# Designing a nanobody against an EthD domain protein

The target is an EthD domain-containing protein from Thermoflavimicrobium.

Target sequence: MNMKLKFTMLFRYHEETKDTDAFANYLRTQIIPNILKIKGISHVELCHFVPFSFISPNVELDETKYLFQLDMYYESDEAFQQAVSSFNDSFLVEEMIRAGDYIDLYLSYIEPFYKEEMY

Starting nanobody, numbered sequentially like the target rather than by an antibody scheme: QVQLQESGGGLVQAGDSLRLSCAASGRKVTIKWWGWFRQAPGKEREFVAASTRRGYYADSVKGRFTISRNNAKNTVYLQMNSLKPEDTAVYYCVALAFEKDPGSGLIRLKVYWGQGTQVTVSS

Structure prediction before any mutation:
């Protein structure tokens, strides 16, 4: 069974990420285009977190809060292994080391559920 | 707890060579990438090299510095040739490890920094 995979980067509130417009533009223009060159990736999604604070007037930003989620999708374990191999020679090594202070990384298998079409 | 310890820094003259070492101790972890950063007085910490398959280097050191590793000793090296006064800085080693959580199957990245070793290049 070929399970699809998702490699996730979560970006915390931090001195380097606190200007969210600037950091989003940095991700969009400098990071994501190069991520898309990594072999094995099928697509990428950038999630901009919105607080549920429009009901509550106070939002406290601190290092426990996430601002962005970047998801990298892979069609198989084999595709992910290609990406890992390509990533080892990637310009992203420096960025990953720097981001160690404000990112969390996760890998997950994707189990999709679809609506059935009736009639 | 993982600890990184640099060694091999010192005072040398321009044109000399110097070899830095950094060893990991404490809890056993598999280091995916080693790196070297440096910080000169009054400047931001800057990237020097990373232990990718072929080595990845800052433009300012490319051709003069070589990163290498010995996995059996859990150690990284930085060979610095043709040293210049502008190479004067505190050099920090860094290690990025993949740590698999056996309960969840998640892979977590952890970054460990050394305390730094001084390199001074006199003209």
């Amino acid at each position: 069974m070929n399970m699809k995979l998702k490699f996730t980067m979560l970006f915390r509130y931090h001195e380097e990420t606190k200007d969210t417009d600037a950091f989003a533009n940095y991700l969009r223009t400098q990071i994501i285009p190069n991520i898309l060159k990594i072999k094995g990736i099928s697509h990428v999604e950038l999630c901009h977190f919105v607080p549920f604070s429009f009901i509550s007037p106070n939002v406290e930003l601190d290092e426990t809060k996430y601002l962005f989620q970047l998801d990298m999708y892979y069609e198989s374990d084999e595709a992910f292994q290609q990406a890992v191999s390509s990533f080892n020679d990637s310009f992203l090594v420096e960025e990953m080391i720097r981001a160690g202070d404000y990112i969390d990384l996760y890998l997950s298998y994707i189990e999709p559920f679809y609506k059935e079409e009736m009639y | 707890q993982v600890q990184l310890q640099e060694s091999g820094g010192g005072l040398v003259q321009a044109g000399d060579s110097l070899r830095l070492s950094c060893a990991a101790s404490g809890r056993k972890v598999t280091i995916k990438w080693w790196g070297w950063f440096r910080q000169a007085p009054g400047k931001e910490r800057e990237f020097v090299a990373a232990s990718t398959r072929r080595g990845y280097y800052a433009d300012s050191v490319k051709g003069r510095f070589t990163i290498s590793r010995n996995n059996a000793k859990n150690t990284v090296y930085l060979q610095m040739n043709s040293l210049k006064p502008e190479d004067t800085a505190v050099y920090y080693c860094v290690a990025l490890a993949f740590e698999k959580d056996p309960g969840s199957g998640l892979i977590r990245l952890k970054v460990y920094w050394g305390q730094g070793t001084q390199v001074t290049v006199s003209s």

Every complex here is a model, and every binding outcome is predicted from such models, not measured.

## The helical face and the neighboring strand

Q: The first trial changes the binder's tryptophan 33 to arginine and arginine 53 to tryptophan. Trp33 rests on the target's Phe87, Asn88, Val93 and Met96 and hydrogen-bonds to Asn88, while Arg53 forms a salt bridge with the target's Asp89. What happens?

A: Computed binding goes down sharply, with no reliable placement of the binder. A charge on a mostly nonpolar patch is a plausible cause. The starting sequence remains the working design.

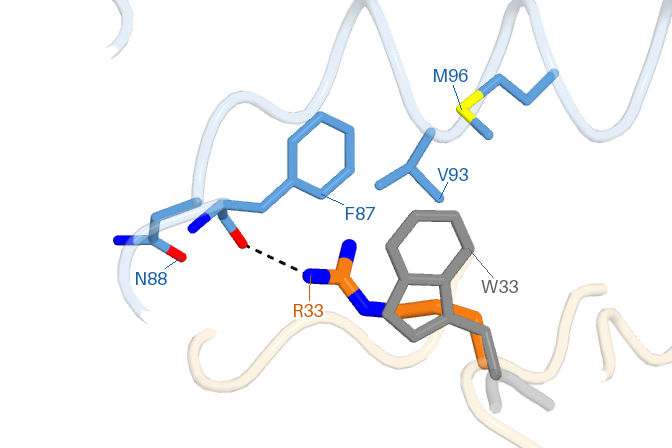
Binder tryptophan 33 to arginine, with the old side chain gray, the new one orange, and target Phe87, Asn88, Val93 and Met96 blue. In every panel, a dashed line is a polar contact in that particular model; the text counts only contacts that most of the models share.

Q: In the binder's CDR3, Ile107 grazes the target's Leu105, and Arg108 has no lasting contact. What comes of isoleucine 107 to threonine with arginine 108 to tyrosine?

A: The pair is expected to reduce affinity greatly, and it is dropped. The model finds no convincing pose, which such sparse contacts do not explain.

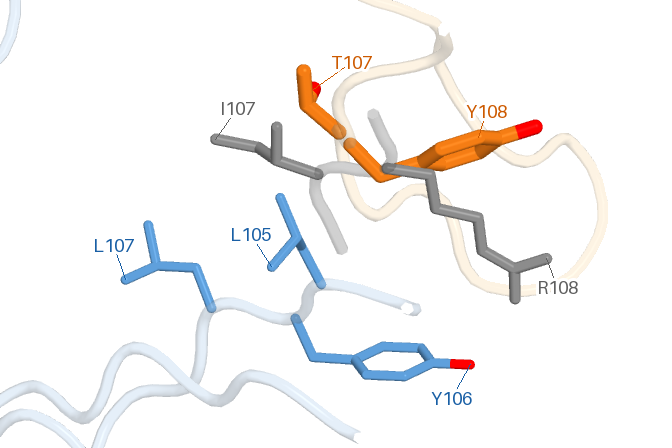
Binder isoleucine 107 to threonine and arginine 108 to tyrosine, near target Leu105 and Tyr106.

Q: The binder's Leu106 lies against the target's Tyr106, and its Leu109 against the target's Leu105. How do leucine 106 to methionine and leucine 109 to aspartate fare?

A: Predicted binding falls far below the working design's, and the pose becomes uncertain. Aspartate is the likelier culprit, since burying a carboxylate against leucine means stripping away its water.

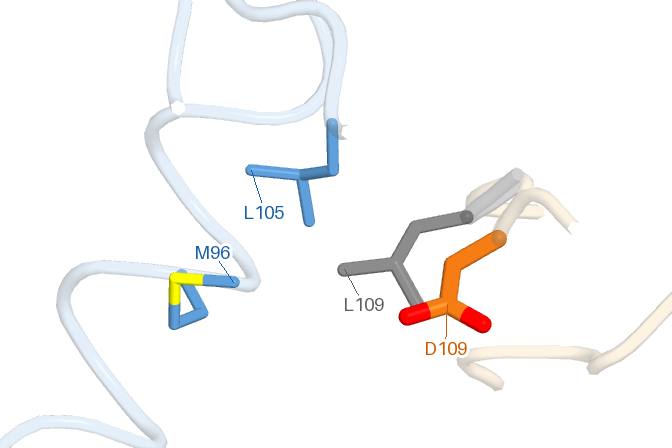
Binder leucine 109 to aspartate, beside target Met96 and Leu105.

## Around the target's Met96 and Ile97

Q: Take the binder's tyrosine 56 to valine and valine 111 to leucine. Tyr56 touches the target's Phe91, and Val111 sits against the target's Ile97 and Gly100. Which way does this go?

A: Computed binding goes down steeply, leaving no dependable complex. Valine may be too short to stand in for the ring, or leucine too large for its spot.

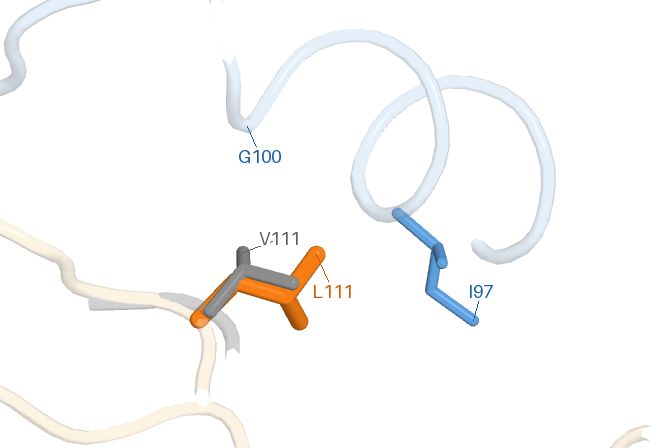
Binder valine 111 to leucine, next to target Ile97 and Gly100.

Q: The binder's Trp33 covers the target's Phe87, Asn88, Val93 and Met96, and its Leu96 meets the target's Met96 and Ile97. What if the ring moves, through tryptophan 33 to leucine and leucine 96 to tryptophan?

A: A large loss of affinity is predicted, and the swaps are set aside. There is no trustworthy pose to inspect, but tryptophan may crowd a space that suited leucine.

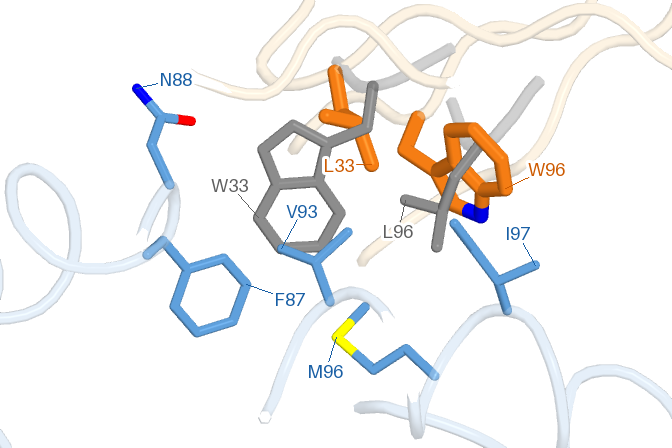
Binder tryptophan 33 to leucine and leucine 96 to tryptophan, with target Phe87, Asn88, Val93, Met96 and Ile97.

Q: The binder's Arg54 has no regular partner, while its Val111 adjoins the target's Ile97 and Gly100. What do arginine 54 to tryptophan and valine 111 to phenylalanine do?

A: They are expected to reduce affinity severely, and the binder finds no settled position. Both larger residues tried at 111 accompany a loss, hinting at limited room, though neither comes alone.

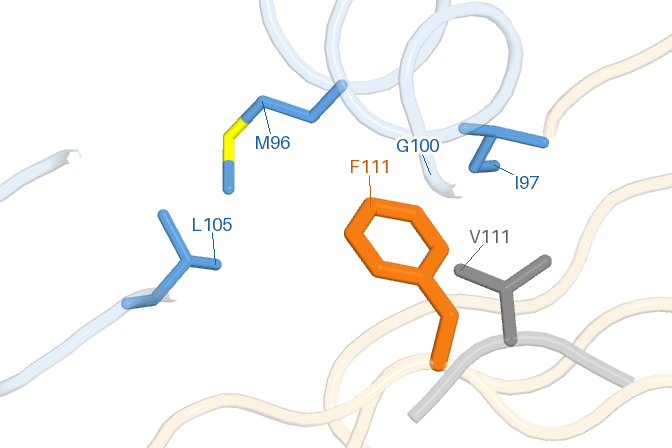
Binder valine 111 to phenylalanine, among target Met96, Ile97, Gly100 and Leu105.

Q: Consider the binder's isoleucine 107 to valine and valine 111 to threonine. Ile107 only brushes the target's Leu105, and Val111 presses on the target's Ile97 and Gly100. What follows?

A: Computed binding goes up greatly, and this becomes the working design. Thr111 hydrogen-bonds to the backbone of the target's Ile97 and Gly100, and its own backbone bonds to Asp101. Val107 pairs backbone to backbone with the target's Leu105. The binder's unchanged Lys110 gains a backbone bond to the target's Gly100 and a salt bridge with Asp101.

Threonine is about valine's size but carries a hydroxyl, which probably suits the backbone exposed where the target's helix ends. Valine favors the extended shape of a strand. The credit belongs to the pair.

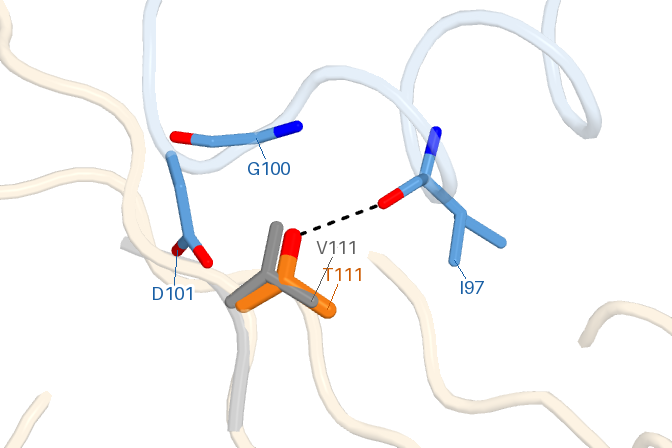
Binder valine 111 to threonine, with target Ile97, Gly100 and Asp101.

Q: The binder's Leu96 contacts the target's Met96 and Ile97, and its Leu106 now reaches both Asp104 and Tyr106 on the target. How about leucine 96 to asparagine with leucine 106 to phenylalanine?

A: Computed binding goes down heavily, with no credible pose, so both leucines stay. An amide is probably a poor partner for methionine and isoleucine, and the ring may also fit badly.

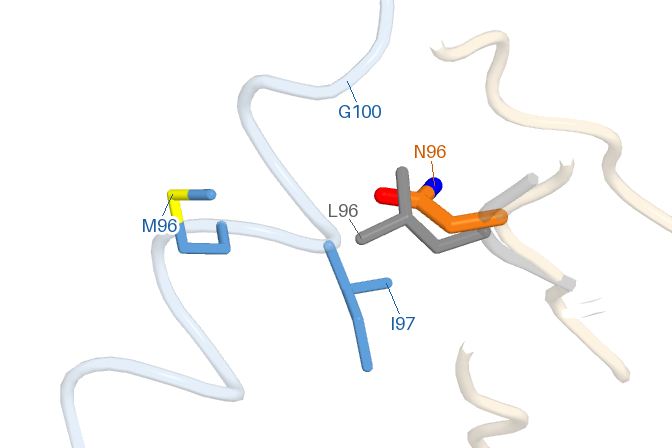
Binder leucine 96 to asparagine, facing target Met96, Ile97 and Gly100.

## CDR3 opposite the target's Arg12, Asp104 and Tyr106

Q: The binder's Arg108 now forms a salt bridge with the target's Asp104, while lying against the like-charged Arg12. Its Leu106 touches the target's Asp104 and Tyr106. What results from leucine 106 to tryptophan and arginine 108 to glutamate?

A: Expected affinity drops a long way, and no clear pose emerges. Glutamate might complement the target's Arg12, but would likely repel Asp104. Tryptophan's bulk could add to the cost.

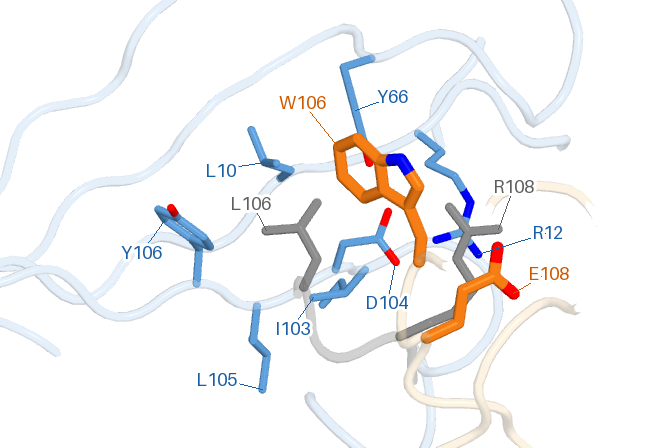
Binder leucine 106 to tryptophan and arginine 108 to glutamate, near target Arg12, Asp104 and Tyr106.

Q: The binder's Tyr56 leans on the target's Ser90 and Phe91, and its Arg108 lies on the target's Arg12 and Asp104. What is the effect of tyrosine 56 to serine and arginine 108 to valine?

A: This trial is predicted to bind far more weakly, without a reliable pose. Removing both an aromatic surface and a salt bridge probably leaves too little contact.

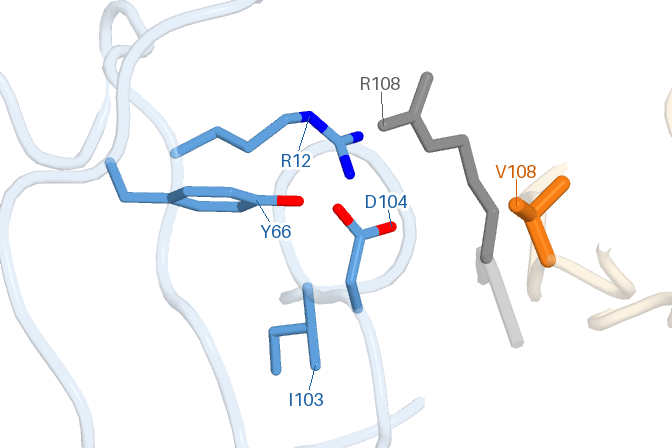
Binder arginine 108 to valine, with target Arg12, Tyr66, Ile103 and Asp104.

Q: The binder's Phe98 rests on the target's Leu105, and its Arg108 pairs with the target's Asp104. How does the complex respond to phenylalanine 98 to leucine and arginine 108 to lysine?

A: Computed binding goes down sharply, the pose is doubtful, and the working design stands. Lysine keeps the charge but lacks arginine's flat guanidinium group, which may matter here. The smaller residue at 98 could equally be responsible.

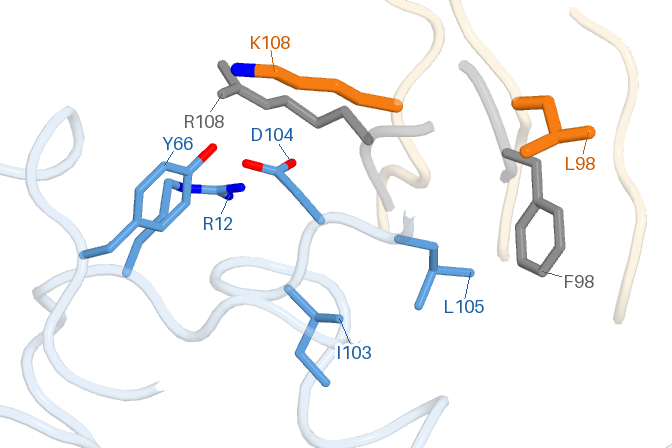
Binder phenylalanine 98 to leucine and arginine 108 to lysine, near target Arg12, Asp104 and Leu105.

Q: The binder's Gly105 makes no consistent contact, and its Leu106 meets the target's Asp104 and Tyr106. What about glycine 105 to arginine with leucine 106 to isoleucine?

A: The swaps are expected to enhance affinity, and both join the working design. Ile106 keeps the same partners, while Arg105 just grazes the target's Leu105 and Tyr106. So small a change in contacts hardly explains the gain. Replacing flexible glycine and adding strand-favoring isoleucine may steady the loop.

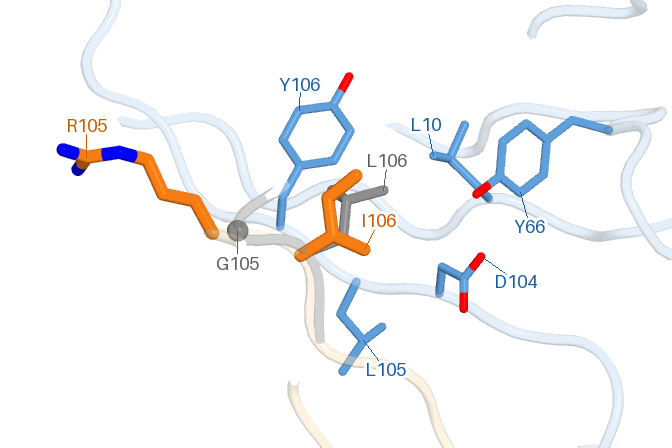
Binder glycine 105 to arginine and leucine 106 to isoleucine, with target Asp104, Leu105 and Tyr106.

## The target's surface from Ser85 to Ile97

Q: The binder's Arg53 now hydrogen-bonds to the target's Ser85, and its Leu96 still touches the target's Met96 and Ile97. Where do arginine 53 to valine and leucine 96 to isoleucine lead?

A: To a steep fall in computed binding and an unresolved pose, so neither is kept. Valine may be too short to reach the serine, and isoleucine's branch near the backbone may disturb the fit at 96.

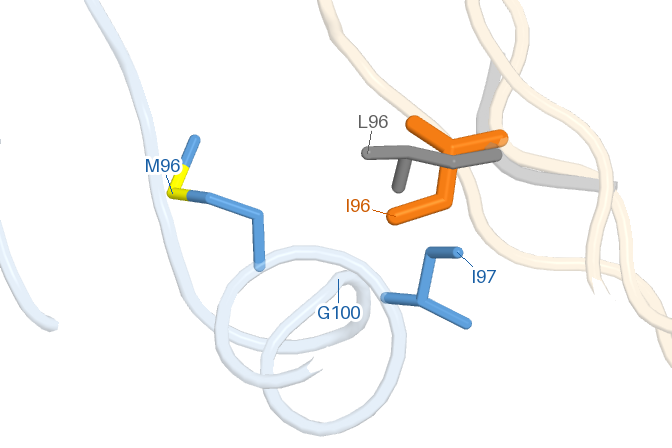
Binder leucine 96 to isoleucine, beside target Met96, Ile97 and Gly100.

Q: The binder's Trp33 lies on the target's Phe87, Val93 and Met96 and hydrogen-bonds to Asn88. Its Arg54 skims the target's Asp89. What happens with tryptophan 33 to phenylalanine and arginine 54 to histidine?

A: Computed binding is about level, and the working design is unchanged. Phe33 touches only the target's Val93, and His54 has no steady partner. The binder's Phe98 picks up the target's Met96, while its Tyr56 loses the target's Phe91. Trp33's broad footprint therefore seems dispensable in this design.

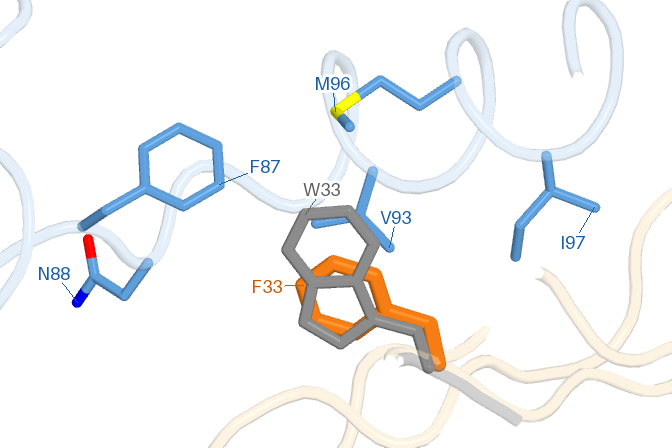
Binder tryptophan 33 to phenylalanine, with target Phe87, Asn88, Val93 and Met96.

Q: Again the binder's Trp33 spans the target's Phe87, Asn88, Val93 and Met96, and its Arg53 bonds to the target's Ser85. How do tryptophan 33 to isoleucine and arginine 53 to tryptophan perform?

A: Computed binding goes up, and both swaps are kept. Ile33 nestles against the target's Val93 and Ile97, and Trp53 lies on Ser85. The binder's Phe37 gains contact with the target's Glu94, its Arg45 backbone bonds to Arg98, and its Arg54 bonds to Asn88. Meanwhile, the binder's Thr52, Tyr56 and Leu96 give up the target's Val93, Phe91 and Ile97, respectively.

A compact nonpolar residue at 33 may let the binder settle differently on the helix. Trp53 also appears in the first trial, which casts suspicion on Arg33 there, although other positions have changed since.

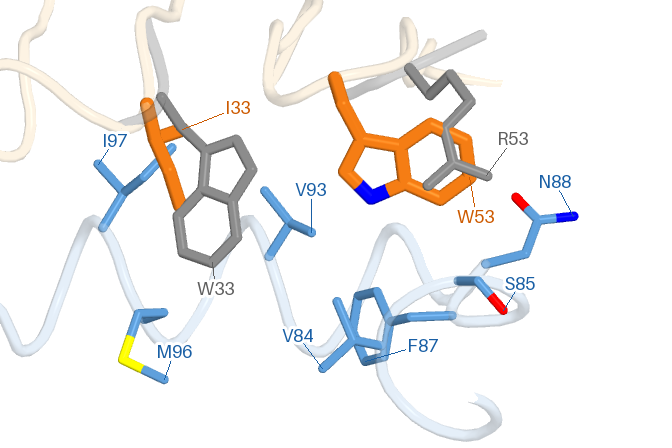
Binder tryptophan 33 to isoleucine and arginine 53 to tryptophan, with target Ser85, Asn88, Val93 and Ile97.

## What this target wants from a binder

That trial gives the best design, combining Ile33, Trp53, Arg105, Ile106, Val107 and Thr111. Its interface is modeled with confidence, and it is predicted to bind far better than the start.

Final sequence: QVQLQESGGGLVQAGDSLRLSCAASGRKVTIKIWGWFRQAPGKEREFVAASTWRGYYADSVKGRFTISRNNAKNTVYLQMNSLKPEDTAVYYCVALAFEKDPGSRIVRLKTYWGQGTQVTVSS

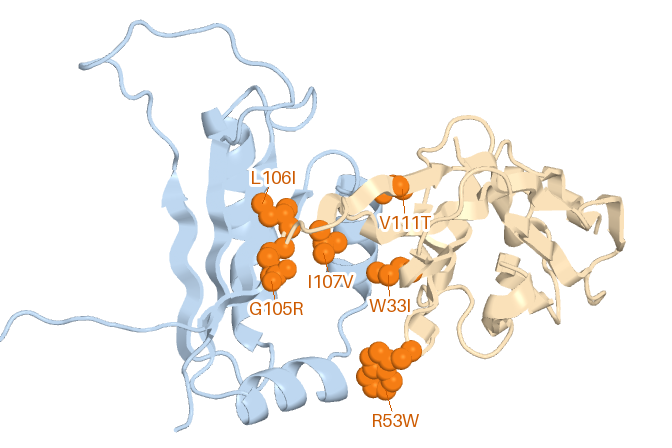
The whole final complex, with the target pale blue, the binder pale orange, and side chains that differ from the start as orange spheres.

The predictions favor a CDR3 that runs along the target's strand, with binder Val107, Leu109 and Lys110 pairing through their backbones with target Leu105, Ile103 and Gly100. They favor a small hydroxyl-bearing residue at binder 111 for the end of the helix, and binder Arg108 and Lys110 opposite the target's Asp104 and Asp101. Binder 106 does best as isoleucine, alongside Arg105.

The target's Val93, Met96, Ile97 and Leu105 call for nonpolar partners, supplied by binder Ile33, Phe37, Val94, Leu96, Phe98 and Leu109. In CDR2, Trp53 covers the target's Ser85, Arg54 bonds to its Asn88, and Tyr56 lies along its Phe87 to Ser90.

The models argue against charge at binder 33 or 109, bulk at 111, aromatic rings at 106, small residues at 56, and replacing Leu96 or Arg108. Every swap is tested with a partner, so these cautions are inferences about individual positions.